# A nanobody against the molybdopterin synthase catalytic subunit

A tryptophan on a strand, beside a proline-containing loop and a lysine-bearing helix, marks this site on the human molybdopterin synthase catalytic subunit.

Target: MSSLEISSSCFSLETKLPLSPPLVEDSAFEPSRKDMDEVEEKSKDVINFTAEKLSVDEVSQLVISPLCGAISLFVGTTRNNFEGKKVISLEYEAYLPMAENEVRKICSDIRQKWPVKHIAVFHRLGLVPVSEASIIIAVSSAHRAASLEAVSYAIDTLKAKVPIWKKEIYEESSTWKGNKECFWASNS

Starting nanobody: QLQLVESGGGLVQAGGSLRLSCTASGSAIFMGWFRQGPGKEREFVAVIVVGDGSAYYVDSVKGRFTISRDNAKNTLYLQMNSLKSEDTAVYYCAAKGPGIDGDSYWGKGTRVTVSS

In silico complex, binder last:
Amino acid sequence: MSSLEISSSCFSLETKLPLSPPLVEDSAFEPSRKDMDEVEEKSKDVINFTAEKLSVDEVSQLVISPLCGAISLFVGTTRNNFEGKKVISLEYEAYLPMAENEVRKICSDIRQKWPVKHIAVFHRLGLVPVSEASIIIAVSSAHRAASLEAVSYAIDTLKAKVPIWKKEIYEESSTWKGNKECFWASNS
Amino acid sequence: QLQLVESGGGLVQAGGSLRLSCTASGSAIFMGWFRQGPGKEREFVAVIVVGDGSAYYVDSVKGRFTISRDNAKNTLYLQMNSLKSEDTAVYYCAAKGPGIDGDSYWGKGTRVTVSS
């Protein structure tokens, strides 16, 4: 059984051009079309911290694969209440080199635990109005169990280990006094 | 509800040193310092991960500032050496509470003025 004969299983009408695919088994490293599709589509991790509004459609499209029958998503949004007060927005800050590194570790941990294909983690920084997304996590996998479990792990671990800071902005009494009033409040 | 109380700000000459303190009333998973200078946006300064002590700094303060924590006193420190006029700012302590859905908390700030 020669490992160099793999090319014959992928023979197509291209062979009416005897010159194009030499039968010398140049395609000995050419797996079947199915194997080539799997080898050529590399798994990817897409990590993005951005001030821009997040799009569920954009993020979910990044993890589409013909090898996957499932995409699982988590979308974290701003609620209009916190501890009985009306919230109008959240403000998020992060130290990007650390935050990105910690999210990369989360993606690596996921791949050690589940057979997932693509992972996308998008986190918005700055002001996030009520009902807008602060975070979108998308994971694709061949079957739903891996992606569902991976997404759950990702959001739990991100909130526990990634230093992303959150401040509630309330309707009337919530002033970010610190920006200007902290300079001024230094007299007090 | 986690309370953060900063202290240690003041007036110092360029090249001098100050140590800021922040006492937390409860547990946190990470704690850090932010600052806001005159007419500037608030910026990250340093963070420490409470569990393993890993510390990270913005490039402009590396080698001059050291973040540390006294676990027994639940107190965060920022040792600021070789101070420059551009370090003049209100410094805020920040912390994230324990748990998966832990909230972020902010102190009221302590003012540091570096005179030339």

All structures and binding outcomes here are predictions from a modeled interface, not measurements. Substitutions are always in the binder, whose numbering is sequential and follows no antibody scheme.

## The binder's first loop and its neighbors

The starting nanobody has no reliable pose, so its contacts are unknown. How would I29W+M31I+A94Y+A95F change the interaction?

Result: It is predicted to weaken. There is still no pose to explain why, and the starting design stays.

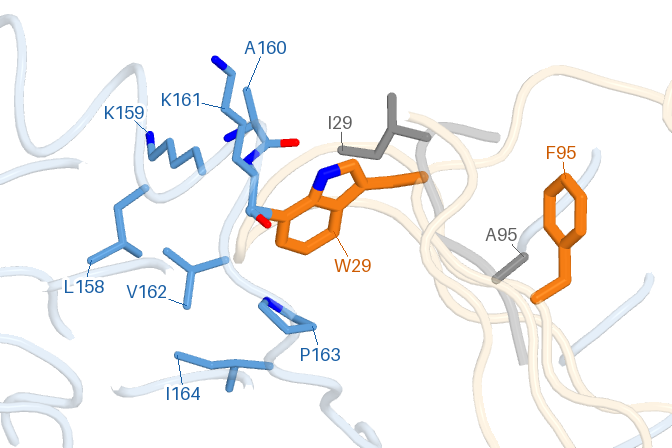
I29W and A95F near target Leu158 to Ile164, with old side chains gray, new ones orange and target residues blue. Only one of the repeated predictions is pictured each time, with dashes for its possible hydrogen bonds; the description keeps to bonds found in a majority of the models.

Does I29V+F30Y+S104T, made in the same unplaced nanobody, hurt binding?

Result: No, predicted binding improves greatly, making this the best design so far. Val29 meets target Ala160, and Thr104 meets target Trp165. Tyr30 lies against the target's Pro163 and Trp165 and hydrogen-bonds to its Ile164 backbone. Covering this nonpolar patch probably helps, though no single substitution can be credited.

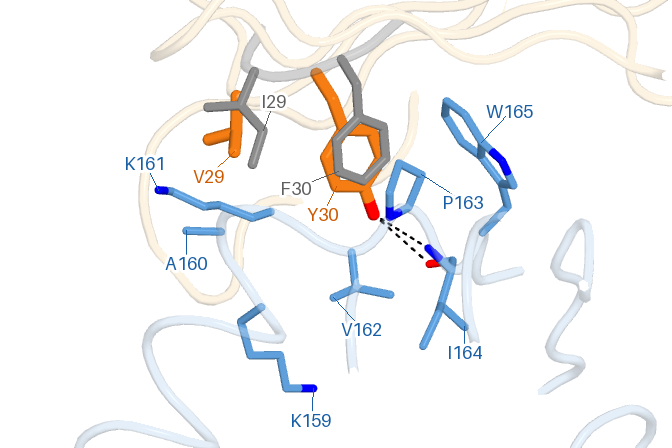
F30Y and I29V beside target Lys159 to Trp165.

## Along the target's helices

Binder Val29 rests on target Ala160 and Val49 on target Lys161. Binder Gly51 has no steady partner, and Lys96 bonds to the target's Lys159 backbone. If V29Y+V49I+G51S+K96N were made, would binding suffer?

Result: No, modeled binding improves greatly, and all four carry forward. Tyr29 stays on Ala160, while Ile49 spans target Glu102, Lys161 and Pro163, suggesting that its extra carbon fills space usefully. Ser51 and Asn96 make only light contact.

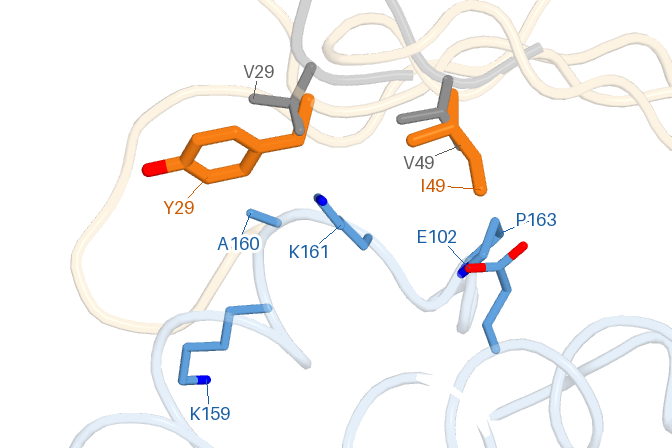
V49I and V29Y with target Glu102, Ala160, Lys161 and Pro163.

Binder Ser54 grazes target Glu102 and Lys105, and Asn96 grazes target Ile164 and Trp165. Does S54Y+N96D gain or lose affinity?

Result: Neither; predicted affinity is about the same, and the pair is not kept. Both new side chains only brush the target, which may explain the indifference.

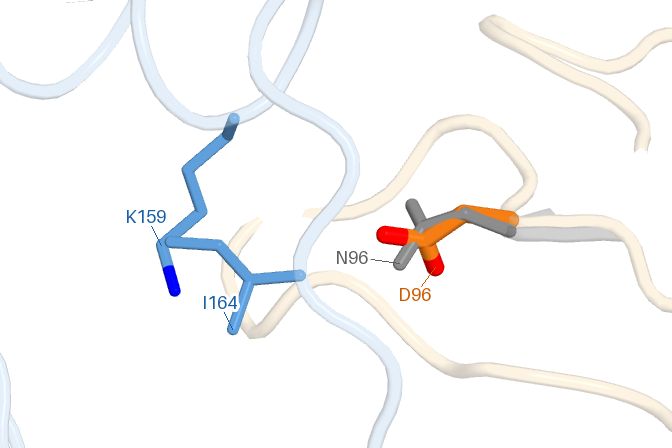
N96D near target Lys159 and Ile164.

Binder Asp101 forms a salt bridge with target Arg79 and a backbone hydrogen bond to target Lys166. With Ile49 nestled against the helices and Ser54 skimming one, how would I49S+S54K+D101Y change the interaction?

Result: It is predicted to weaken sharply, and the design is dropped. No dependable pose remains, plausibly because both nonpolar packing and a charge pair are removed.

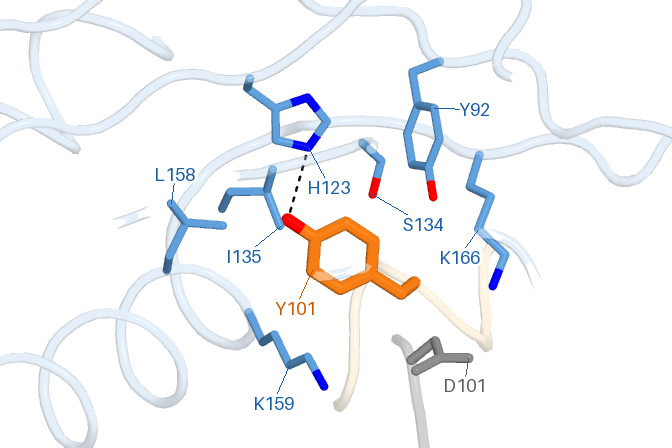
D101Y with target Tyr92, His123, Lys159 and Lys166.

## Around target Pro163 and Trp165

Binder Tyr30 contacts target Ala160, Val162, Pro163 and Trp165, and hydrogen-bonds to the Val162 and Ile164 backbones. Binder Ile100 just reaches target Lys159. Does Y30F+I100G hurt binding?

Result: No, it helps slightly in the prediction and becomes the best design so far. Phe30 still covers Val162, Pro163 and Trp165, while Gly100 has no lasting contact. The hydrogen bonds are gone, so the ring seems to matter more than its hydroxyl.

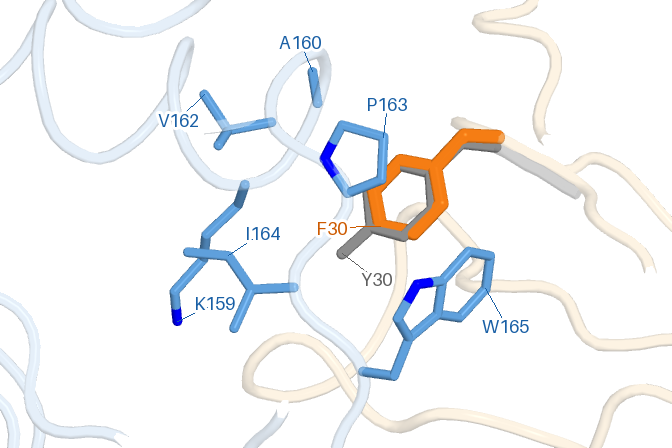
Y30F against target Val162, Pro163, Ile164 and Trp165.

Next to Phe30, binder Tyr29 now leans on target Lys159 and Ala160, while Ala95 brushes target Trp165. Would binding suffer with Y29N+F30A+A95F?

Result: Yes, predicted binding suffers greatly, and nothing is kept. Asn29 bonds to the target backbone, but Ala30 reaches only Pro163 and Phe95 finds no steady partner. Losing the rings at 29 and 30 probably leaves the patch poorly covered.

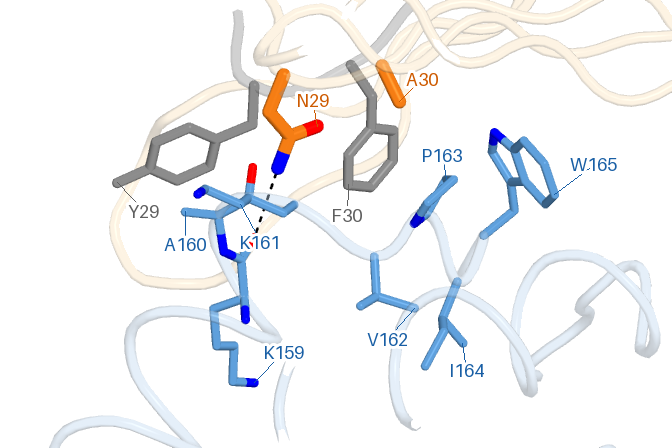
F30A and Y29N along target Lys159 to Trp165.

Binder Val47 sits on target Pro163 and Trp165, and Asp101 now pairs with target Arg79 and Lys159. Ser51 grazes target Lys161, and Gly102 grazes target Lys159 and Lys166. Does V47I+S51D+D101E+G102Y gain or lose affinity?

Result: It loses a little computed affinity and is set aside. In a shifted pose, Asp51 pairs with Lys161, and Tyr102 settles among target Tyr92, His123 and Leu158. However, Ile47 trades Trp165 for target Met98 and Glu101 misses Arg79, which may offset those gains.

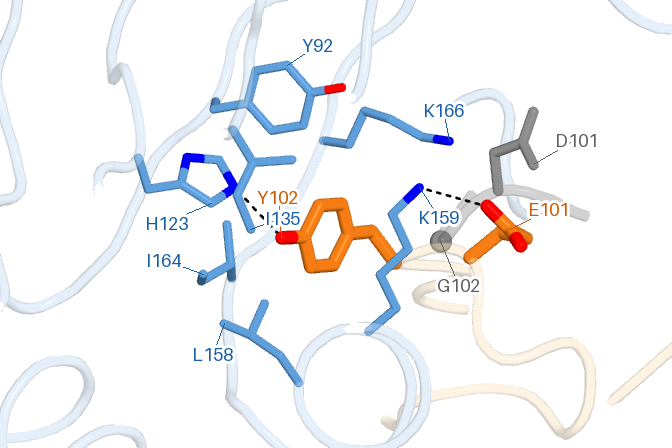
G102Y and D101E with target Tyr92, His123, Leu158 and Lys159.

Binder Val47, Ala94, Thr104 and, faintly, Ala95 all touch target Trp165. Thr104 also bonds to the target's Lys166 backbone. How would V47G+A94M+A95Y+T104A change the interaction?

Result: The modeled interaction is much weaker, so the best design so far stands. The binder moves, putting Met94 and Ala104 on target Phe183 and leaving Gly47 and Tyr95 without stable contacts. The snug fit around the tryptophan is apparently lost.

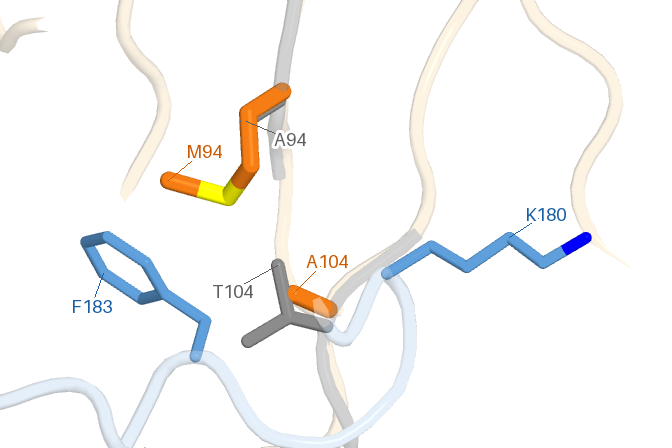
T104A and A94M near target Lys180 and Phe183, with the old binder overlaid on the new pose.

## The charged rim and adjoining patch

Binder Tyr29, Asp101 and, lightly, Gly102 all meet target Lys159, while Ser51 skims target Lys161. Does Y29R+S51E+D101Y+G102S hurt binding?

Result: Yes, predicted binding falls steeply, and the design is discarded. Arg29 keeps target Ala160, Glu51 makes little contact, and Tyr101 and Ser102 bond to the target's N-terminal stretch. These new contacts seem a poor exchange for the aspartate's salt bridges.

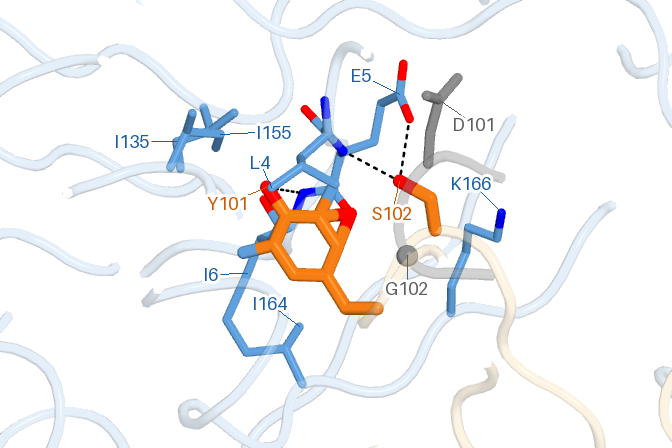
D101Y and G102S near target Leu4, Glu5 and Ile6, with the old binder overlaid on the new pose.

Binder Phe30 and Ile49 share target Pro163. Ser54 brushes target Glu102 and Lys105, and binder Tyr105 brushes target Phe82 and Glu83. If F30M+I49E+S54Y+Y105N were made, would binding suffer?

Result: Yes, it is predicted to suffer badly, and nothing carries forward. No reliable pose emerges. Removing the ring at 30 and placing an acid near Glu102 are both plausible causes.

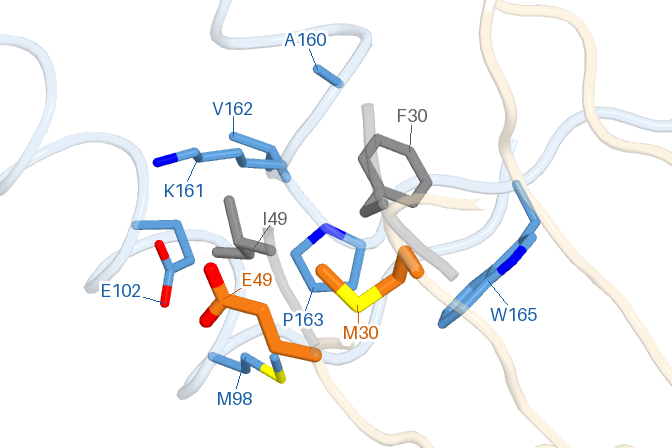
F30M and I49E with target Glu102, Pro163 and Trp165.

Binder Asn96 now bonds to the target's Ile164 backbone, Gly100 has no regular partner, and Asp101 holds its salt bridges. Does N96K+G100I+D101Y gain or lose affinity?

Result: It loses much of its predicted affinity and is dropped. Lys96 and Ile100 hydrogen-bond with target Lys159, but Tyr101 makes no steady contact. The missing charge pairs and Ile164 bond may both contribute.

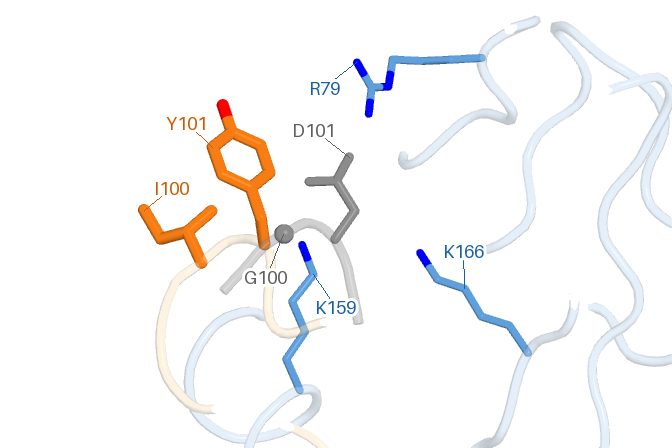
D101Y and G100I with target Arg79, Lys159 and Lys166.

Binder Tyr29, Phe30 and Ile49 together cover target Lys159 through Pro163, while Asp101 pairs with the basic rim. How would Y29S+F30I+I49A+D101Y change the interaction?

Result: It weakens greatly in the model, and the design is not kept. The pose shifts, and Tyr101 lodges against target Tyr92 and Leu158 and bonds to His123. Ile30 retains only Pro163, and Ser29 and Ala49 hardly reach the target, suggesting that too much packing is lost.

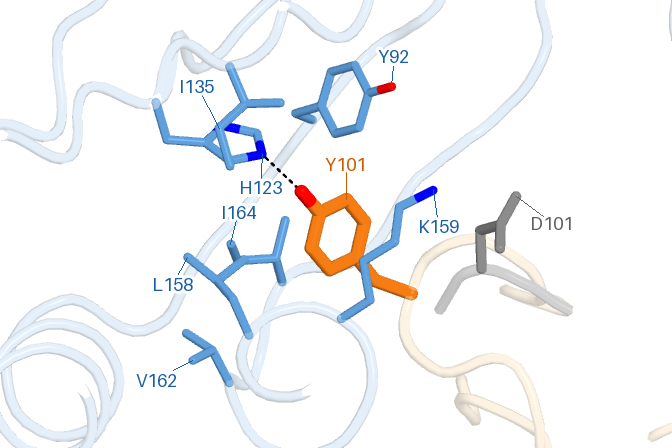
D101Y among target Tyr92, His123 and Leu158, with the old binder overlaid on the new pose.

Binder Phe30 lies against target Trp165, Ile49 against target Glu102, and Asp101 pairs with target Arg79 and Lys159. Does F30T+I49Y+D101Q hurt binding?

Result: Yes, predicted binding is far weaker, and the best design so far stays. In an altered pose, Tyr49 reaches target Met98 and Lys161, but Thr30 loses steady contact and Gln101 merely grazes Lys159. A neutral amide probably cannot replace the acid, though its effect is not isolated.

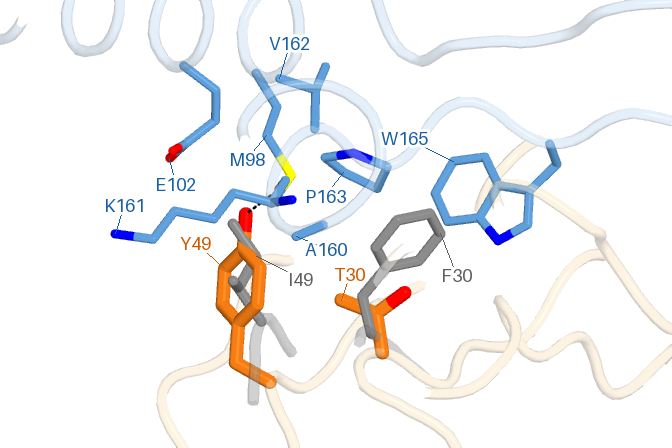
I49Y and F30T with target Met98, Lys161, Pro163 and Trp165.

## The whole interface

The best design overall carries I29Y+V49I+G51S+K96N+I100G+S104T and is predicted to bind far better than the start.

Final nanobody: QLQLVESGGGLVQAGGSLRLSCTASGSAYFMGWFRQGPGKEREFVAVIIVSDGSAYYVDSVKGRFTISRDNAKNTLYLQMNSLKSEDTAVYYCAANGPGGDGDTYWGKGTRVTVSS

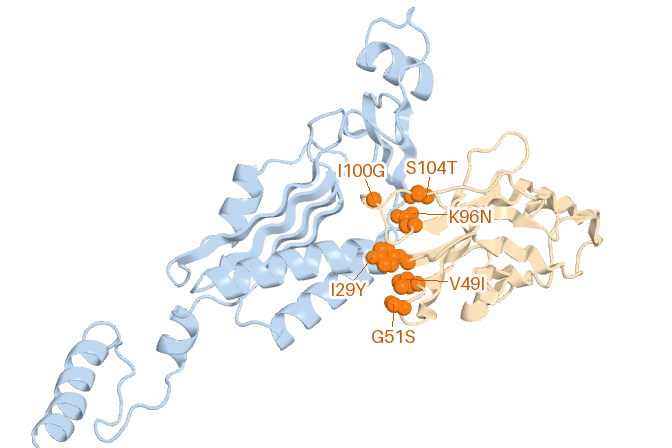
The final complex, with the target pale blue, the binder pale orange and side chains that differ from the start as orange spheres.

The predictions favor a close-fitting, largely nonpolar cover for target Pro163 and Trp165: an aromatic ring at binder position 30, branched aliphatic side chains at 47 and 49, a small Ala94, and Thr104. Beside it, binder Tyr29 covers target Ala160, while Asn96 and Thr104 bond to the target backbone. At the rim, the predictions favor a short acid at binder 101, facing target Arg79 and Lys159.

Because substitutions always come in groups, these individual roles are inferences. The predictions argue against shrinking 30 or 49, making 49 polar, or removing the charge at 101, even when the replacement makes new contacts elsewhere.